Client: The target is the ATPase assembly factor ATP10 from Rhizopus microsporus.

Target sequence: MKEHGGKMYYASTQLMKPEKTGYMPDFETQDLSKNRVHTTDRLHDKITLMTFALTQFGLDHTKTFANPFWEKYGNKTKDIQLLEIIVEENVLKQFLLKAFVTRALKGLPKERQDNVLLLYKDISRVRPYLDMTNKHIGYVYLIDENCKVRWTAHGNATQEEIGNMLAMTDYLYQKRQQ

Starting minibinder: SSRFGNVSRAAQELADLIEEGASDEEIEEFNQEAMRTLSNADFERFLREVFERLGVDEDDINEAVRYFMRQKQ

Here is the predicted structure of the unmutated complex.
Amino acid sequence: MKEHGGKMYYASTQLMKPEKTGYMPDFETQDLSKNRVHTTDRLHDKITLMTFALTQFGLDHTKTFANPFWEKYGNKTKDIQLLEIIVEENVLKQFLLKAFVTRALKGLPKERQDNVLLLYKDISRVRPYLDMTNKHIGYVYLIDENCKVRWTAHGNATQEEIGNMLAMTDYLYQKRQQ
Amino acid sequence: SSRFGNVSRAAQELADLIEEGASDEEIEEFNQEAMRTLSNADFERFLREVFERLGVDEDDINEAVRYFMRQKQ
């Protein structure tokens, strides 16, 4: 049933080993001040939860992971970050997003707005590589300091998935310190 | 009669579809049909009214109209 909050399957309870997973591709994006941002430059040397939403439903899904992640780490831990990628492939809607970027983010803390990146591009060629099989739901990726994807999830987060995400983030961060 | 017999009503319909979260496919089909059906003058008016109803200011509307009118030619 597609009414199950976008959940096709539950996320893994274990991190993917670095030798068995790929790198997060670079995306050329804009931040909210219209600066060009290459996502790999942001990912280097940090533990990142990176979210992708192509629709409002997708954004609603990614927030169920992003909100608890932000609550725990926000700007409190220097090398743990949230990056929220909003993808708009439809050219007519791209002009709307460009015109209303500040209004669209109303209600987010100012410091969280700095981590929102806008991708005005069709990403259909990259979606299979990220196993992003349903463009109508939200996807999240936990990325280690070497830009490797270590865990993925989609749809509305379960409490177990949130707990595992946070524990895996702590583990990656602690391991990075060693 | 047809969907585009009244340009202002057609613009309201597309603006409403966008605000209601219609699919990209539905929005694109609507706009392509407008582009195919309306004269250059009427299509420009249609676009301006869509963006105006969505609250876009004139400078941004001009940029968008320039893009789409180029596609129509």
């Amino acid at each position: 049933m597609k009414e199950h909050g976008g959940k096709m399957y539950y996320a893994s309870t274990q991190l993917m080993k670095p030798e068995k997973t790929g790198y997060m591709p670079d995306f050329e994006t804009q931040d909210l001040s219209k600066n060009r941002v290459h996502t790999t430059d942001r990912l280097h040397d940090k533990i990142t939860l990176m979210t992708f939403a192509l629709t409002q439903f997708g954004l609603d899904h990614t927030k169920t992971f992003a909100n608890p992640f932000w609550e725990k780490y926000g700007n409190k831990t220097k090398d743990i970050q949230l990056l929220e990628i909003i993808v708009e492939e439809n050219v007519l809607k791209q002009f709307l997003l460009k015109a209303f970027v500040t209004r669209a983010l109303k209600g987010l803390p100012k410091e969280r707005q700095d981590n929102v990146l806008l991708l005005y591009k069709d990403i259909s060629r990259v979606r299979p590589y990220l196993d992003m099989t349903n463009k109508h739901i939200g996807y999240v990726y936990l990325i280690d300091e070497n830009c490797k994807v270590r865990w993925t999830a989609h749809g509305n987060a379960t409490q177990e998935e949130i707990g595992n995400m946070l524990a895996m983030t702590d583990y990656l961060y602690q391991k990075r310190q060693q | 009669s047809s969907r585009f017999g009244n340009v202002s009503r057609a613009a309201q319909e597309l603006a409403d579809l966008i605000e209601e979260g219609a699919s990209d496919e539905e929005i694109e089909e609507f706009n392509q049909e407008a582009m195919r059906t309306l004269s250059n003058a009427d299509f420009e008016r249609f676009l301006r009214e869509v963006f105006e109803r969505l609250g876009v200011d004139e400078d941004d509307i001009n940029e968008a109209v320039r893009y789409f009118m180029r596609q129509k030619q």

Consultant: All structures and binding effects here are computed, not measured, and reflect how a prediction model judges the interface.

Client: The first round is D24I. In the binder's second helix, D24 forms a salt bridge with target K93 and lies near the like-charged E88. Is the edit predicted to strengthen the binder's hold?

Consultant: No, predicted binding gets much weaker, with no reliable pose. Isoleucine removes the repulsion from E88, but the lost salt bridge probably matters more.

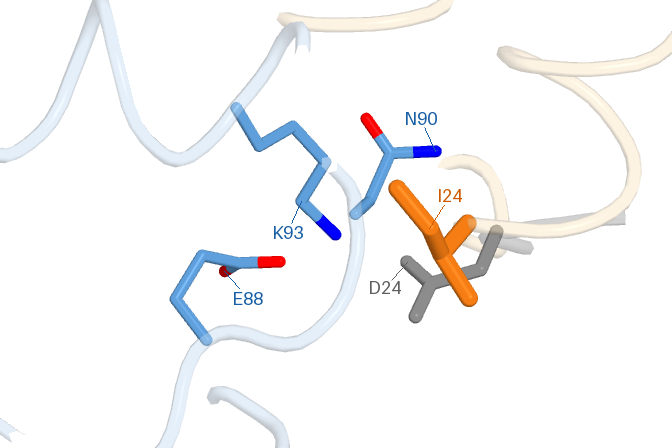
D24I near target E88, N90 and K93, with the old side chain gray, the new one orange and target residues blue. Dashes in these pictures mark polar contacts in a single prediction; a bond that most other predictions lack is treated as absent in the text.

Client: Next come E28H and F51I together. Binder E28 grazes target N90, while F51, in the third helix, rests against L92, F95 and L96. Is this variant predicted to bind more strongly than the starting design?

Consultant: No, far more weakly in the model, which cannot place it confidently. Losing a ring that spans three hydrophobic residues is a plausible cause, but neither edit is tested alone.

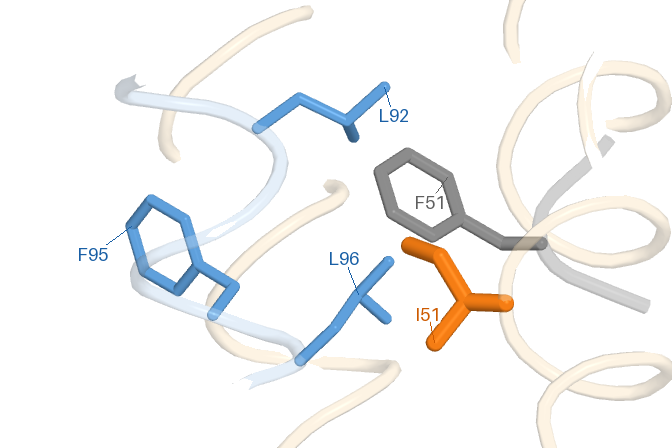
F51I beside target L92, F95 and L96.

Client: Binder V56, in a loop, touches target A99 and F100. If V56K were the only difference, would predicted binding remain the same?

Consultant: No, it would be expected to fall sharply, and no dependable pose emerges. A long, charged lysine probably fits poorly where a compact valine meets nonpolar surface.

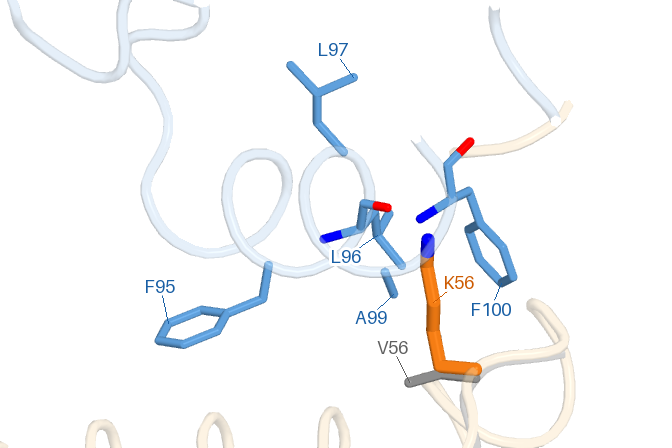
V56K near target F95, L96, L97, A99 and F100.

Client: Say what E28D alone does to the modelled interaction. The binder's glutamate only brushes target N90.

Consultant: It tightens the modelled interaction, making this the running best. D28 hydrogen-bonds to N90, and binder D24 now lies against N90 too. The shorter side chain probably holds the same acidic group at a better distance.

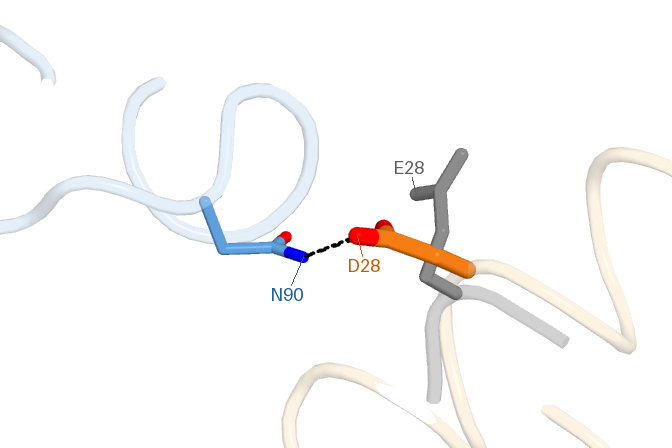
E28D beside target N90.

Client: With E28D carried forward, what predicted consequence does F68R have? F68, in the binder's fourth helix, covers target V91, L92 and F95.

Consultant: Predicted binding becomes much weaker, and the pose is uncertain. Arginine brings a charge to a greasy patch that the phenyl ring likely suits far better.

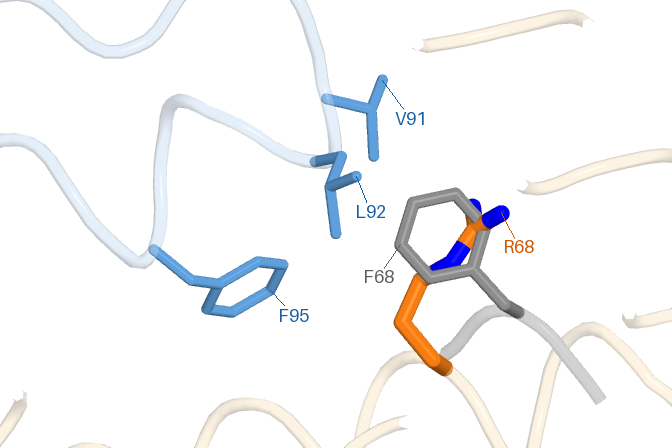
F68R with target V91, L92 and F95.

Client: In the same binder helix, A64 sits against target F95. Does A64L strengthen the predicted hold?

Consultant: No, predicted binding gets weaker. L64 still touches F95, but binder F51 and F68 both lose contact with it. The bigger side chain seems to crowd out those rings.

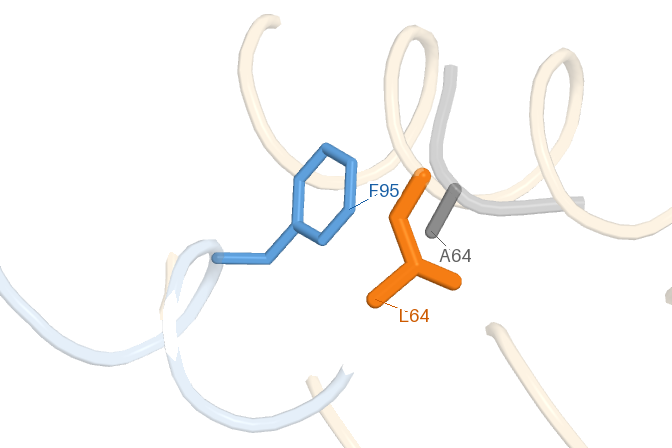
A64L against target F95.

Client: Is F68N, replacing the binder's ring on target V91, L92 and F95, predicted to bind more strongly than the running best?

Consultant: No, it comes out far weaker, without a trustworthy pose. Asparagine is neutral but small and polar, so charge alone is unlikely to explain the arginine result.

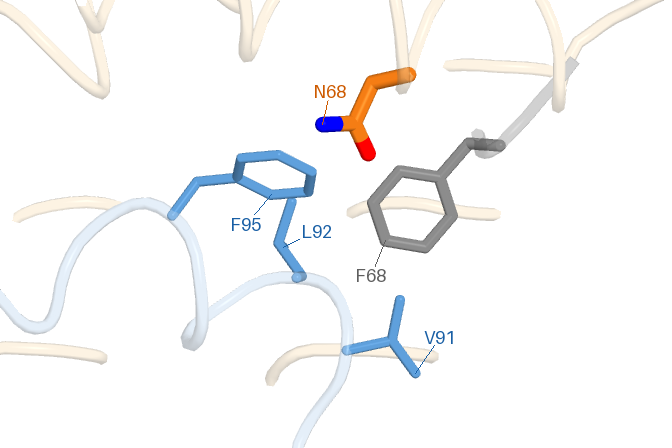
F68N with target V91, L92 and F95.

Client: In the running best, binder V56 contacts target L96. If V56F were the only difference, would predicted binding remain the same?

Consultant: No, it would drop steeply in the model, which finds no convincing pose. Both lysine and phenylalanine outsize valine, suggesting that this loop position has little room, even for a hydrophobic group.

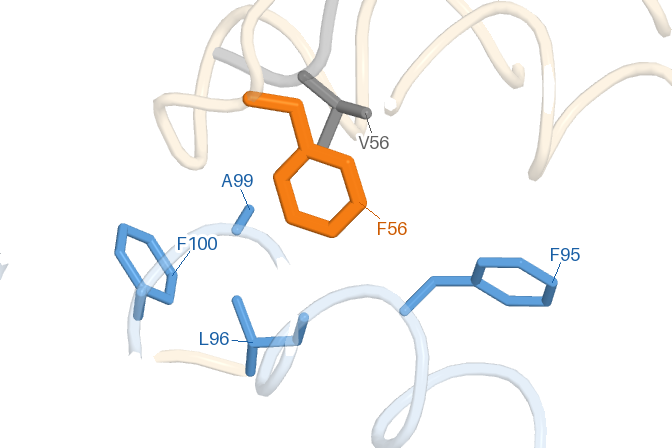
V56F near target F95, L96, A99 and F100.

Client: Say what F68E does to the modelled interaction, with glutamate replacing the binder's ring over target V91, L92 and F95.

Consultant: It loosens the modelled interaction greatly, leaving the pose unresolved. Positive, neutral and negative polar residues all fare badly here, probably because none replaces the ring's nonpolar surface.

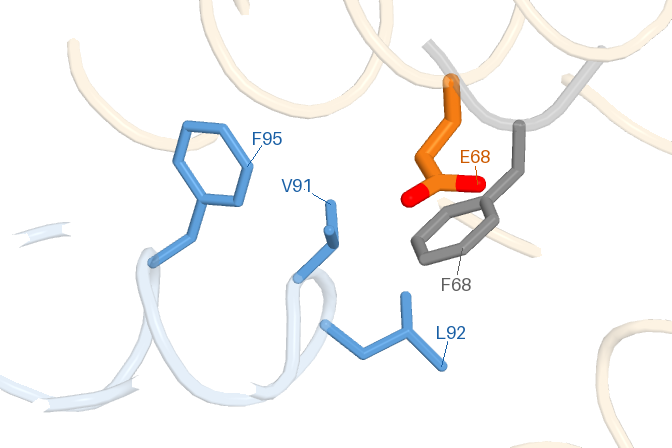
F68E with target V91, L92 and F95.

Client: Binder D24 now touches target N90, besides pairing with K93 near E88. What predicted consequence does D24Y have?

Consultant: Predicted binding becomes much weaker, with no secure placement. Tyrosine can form hydrogen bonds but, like isoleucine, lacks a negative charge, again pointing to the K93 salt bridge.

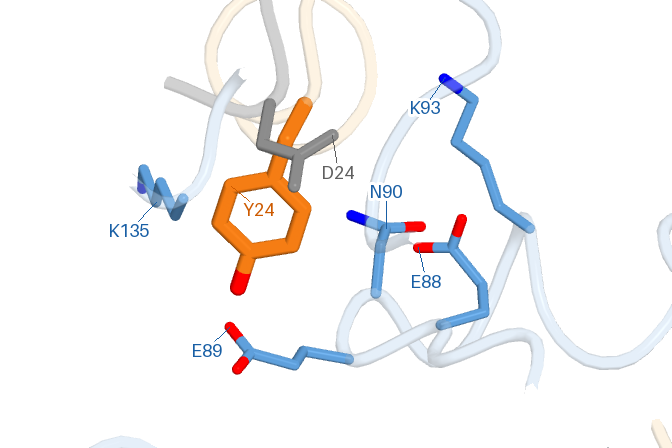
D24Y among target E88, E89, N90, K93 and K135.

Client: F68L puts leucine where the binder's ring meets target V91, L92 and F95. Is it predicted to strengthen the hold?

Consultant: No, predicted binding gets much weaker. L68 reaches only F95, and binder Y67 loses V91. Being hydrophobic appears insufficient, and the breadth of the ring probably matters as well.

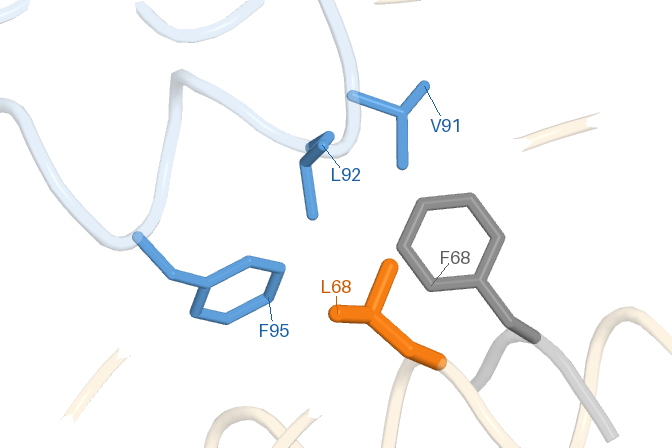
F68L with target V91, L92 and F95.

Client: L54, in the binder's third helix, leans on target L96. Is the L54F variant a stronger predicted binder than the running best?

Consultant: Yes, it is predicted to be stronger and becomes the running best. F54 keeps L96, adds F100 and makes a backbone hydrogen bond with target R103. The larger ring likely covers more of this hydrophobic helix face.

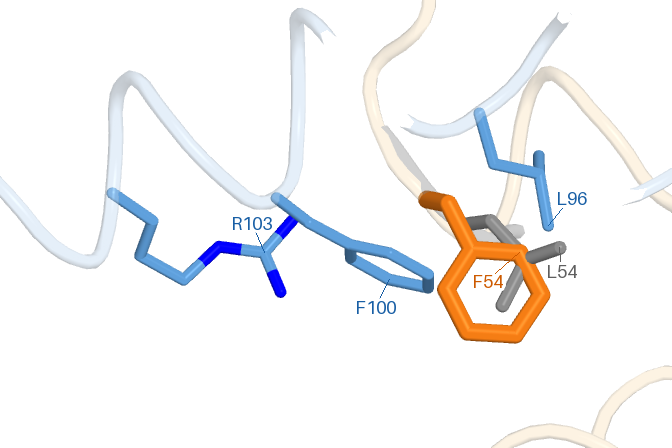
L54F with target L96, F100 and R103.

Client: The design now carries E28D and L54F. Its loop residue D57 just grazes target K98. If D57G were the only difference, would predicted binding remain the same?

Consultant: No, it would be expected to decrease. G57 makes no lasting target contact. Losing so faint a touch hardly explains the result, though glycine might loosen the loop or forfeit some attraction to K98.

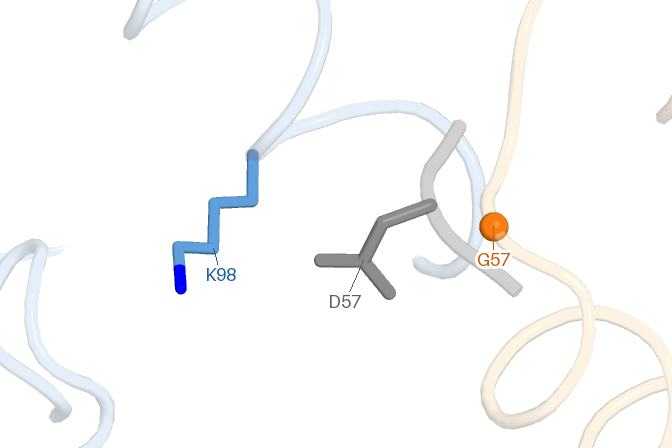
D57G near target K98.

Client: Say what D57V and Y67D together do to the modelled interaction. Binder D57 skims target K98, and Y67, in the fourth helix, lies on V91 and F95.

Consultant: They loosen the modelled interaction greatly. V57 has no stable contact, and D67 keeps only F95. Binder F68 picks up V91, but V56 loses L96, and D60 loses a salt bridge with target K34. An acid on the hydrophobic patch is a likely liability, though the two effects cannot be separated.

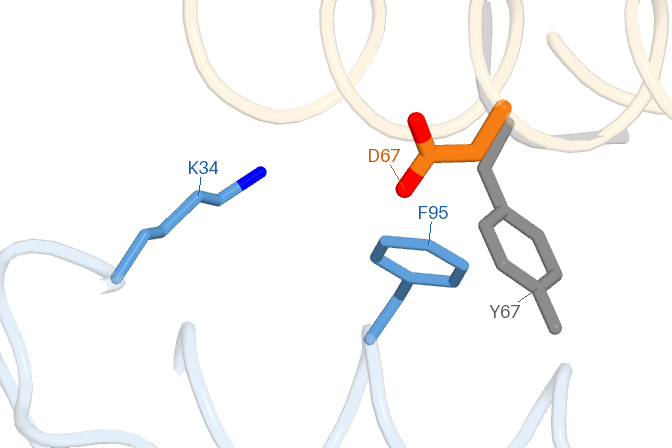
Y67D with target K34 and F95.

Client: R53, in the binder's third helix, has no consistent target contact. What predicted consequence does R53A have?

Consultant: Essentially none, as predicted binding is about unchanged. A53 also stays clear of the target, which probably explains the indifference. The running best keeps R53.

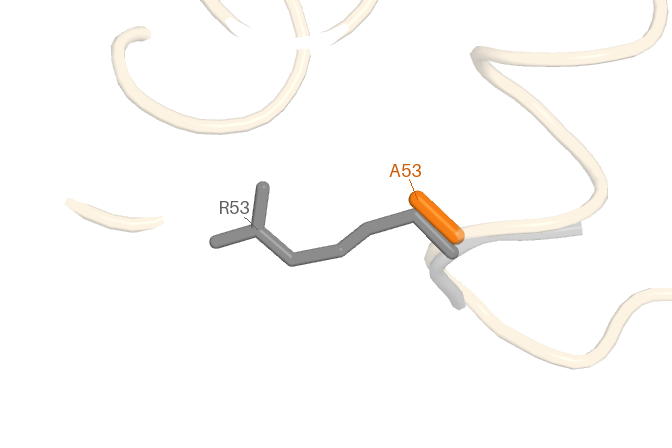
R53A, with no target residue close enough to draw.

Client: Binder F54 touches target L96 and F100 and has a backbone hydrogen bond with R103. Does F54M strengthen the predicted hold?

Consultant: No, predicted binding gets weaker. M54 retains only L96. Binder I18 and I27 gain contact with target K93, but D24 nears the acidic E89, V56 loses L96, and D60 loses K34. Like leucine, methionine seems to cover less of this surface than a ring does.

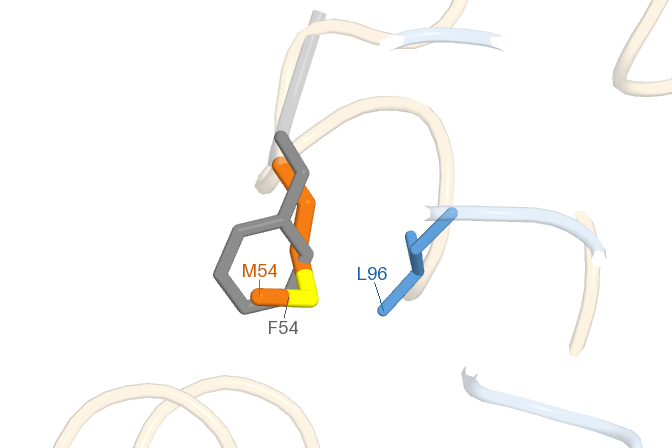
F54M beside target L96.

Client: Next are F51Y and D57E together. Binder F51 rests on target L92, F95 and L96, and D57 lightly touches K98. Is this variant a stronger predicted binder than the running best?

Consultant: Yes, it is predicted to be stronger, and both edits carry forward. Y51 keeps all three contacts and adds a hydrogen bond to the L92 backbone, while E57 grazes target R103. Binder I18 trades L96 for K93, I27 also meets K93, and D24 nears E89. F54 loses F100, and V56 loses L96. A hydroxyl added to an intact ring is a plausible benefit, but neither edit can take the credit alone.

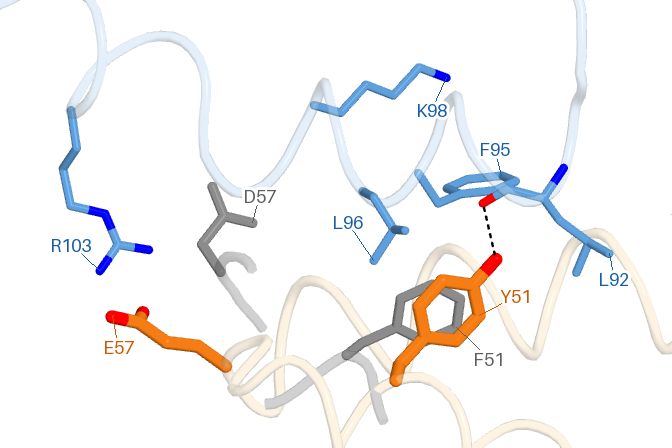
F51Y and D57E with target L92, F95, L96, K98 and R103.

Client: Binder A64 touches target F95, and Y67 touches V91 and F95. If A64Y and Y67F were the only differences, would predicted binding remain the same?

Consultant: No, it would fall sharply in the model. Y64 and F67 keep those contacts, but binder D60 loses A99 and E63 loses F95. Crowding at position 64 would fit the leucine result, although the missing hydroxyl at 67 may contribute.

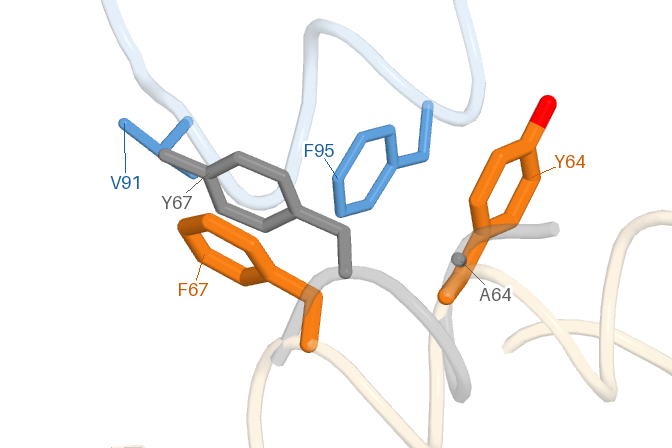
A64Y and Y67F with target V91 and F95.

Client: Which design is best overall?

Consultant: The one carrying E28D, F51Y, L54F and D57E. It has a confidently modelled interface and is predicted to bind far better than the start.

Final sequence: SSRFGNVSRAAQELADLIEEGASDEEIDEFNQEAMRTLSNADFERFLREVYERFGVEEDDINEAVRYFMRQKQ

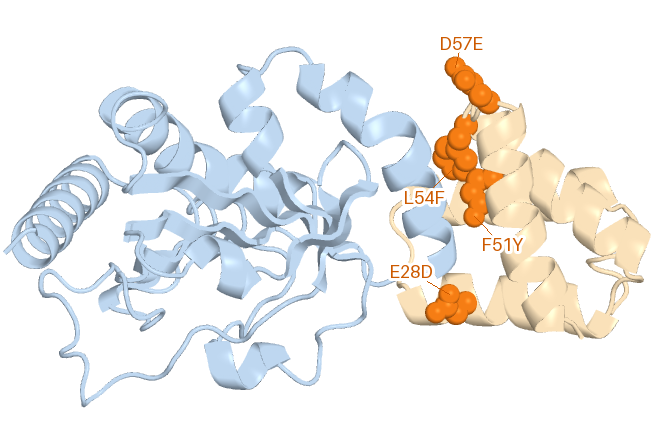
The whole final complex, with the target pale blue, the binder pale orange and side chains that differ from the start as orange spheres.

Client: What does this target want from a binder?

Consultant: The predictions favor aromatic cover over the target's helical patch of V91, L92, F95 and L96. On the binder, that means phenylalanine at 68 and 54, and probably rings at 51 and 67, though those two are only changed alongside other edits. Y51 can also hydrogen-bond to the target backbone. Compact residues are favored between the rings, with alanine at 64 against F95 and valine at 56 against A99 and F100.

At the polar edge, the predictions favor aspartate at binder 24 to pair with target K93, and aspartate at 28 to hydrogen-bond with N90. An acidic residue at 57 is tentatively preferred, while 53 tolerates alanine. They argue against removing the charge at 24, adding bulk at 56 or 64, using glycine at 57, or replacing the ring at 68 with a polar residue or even leucine.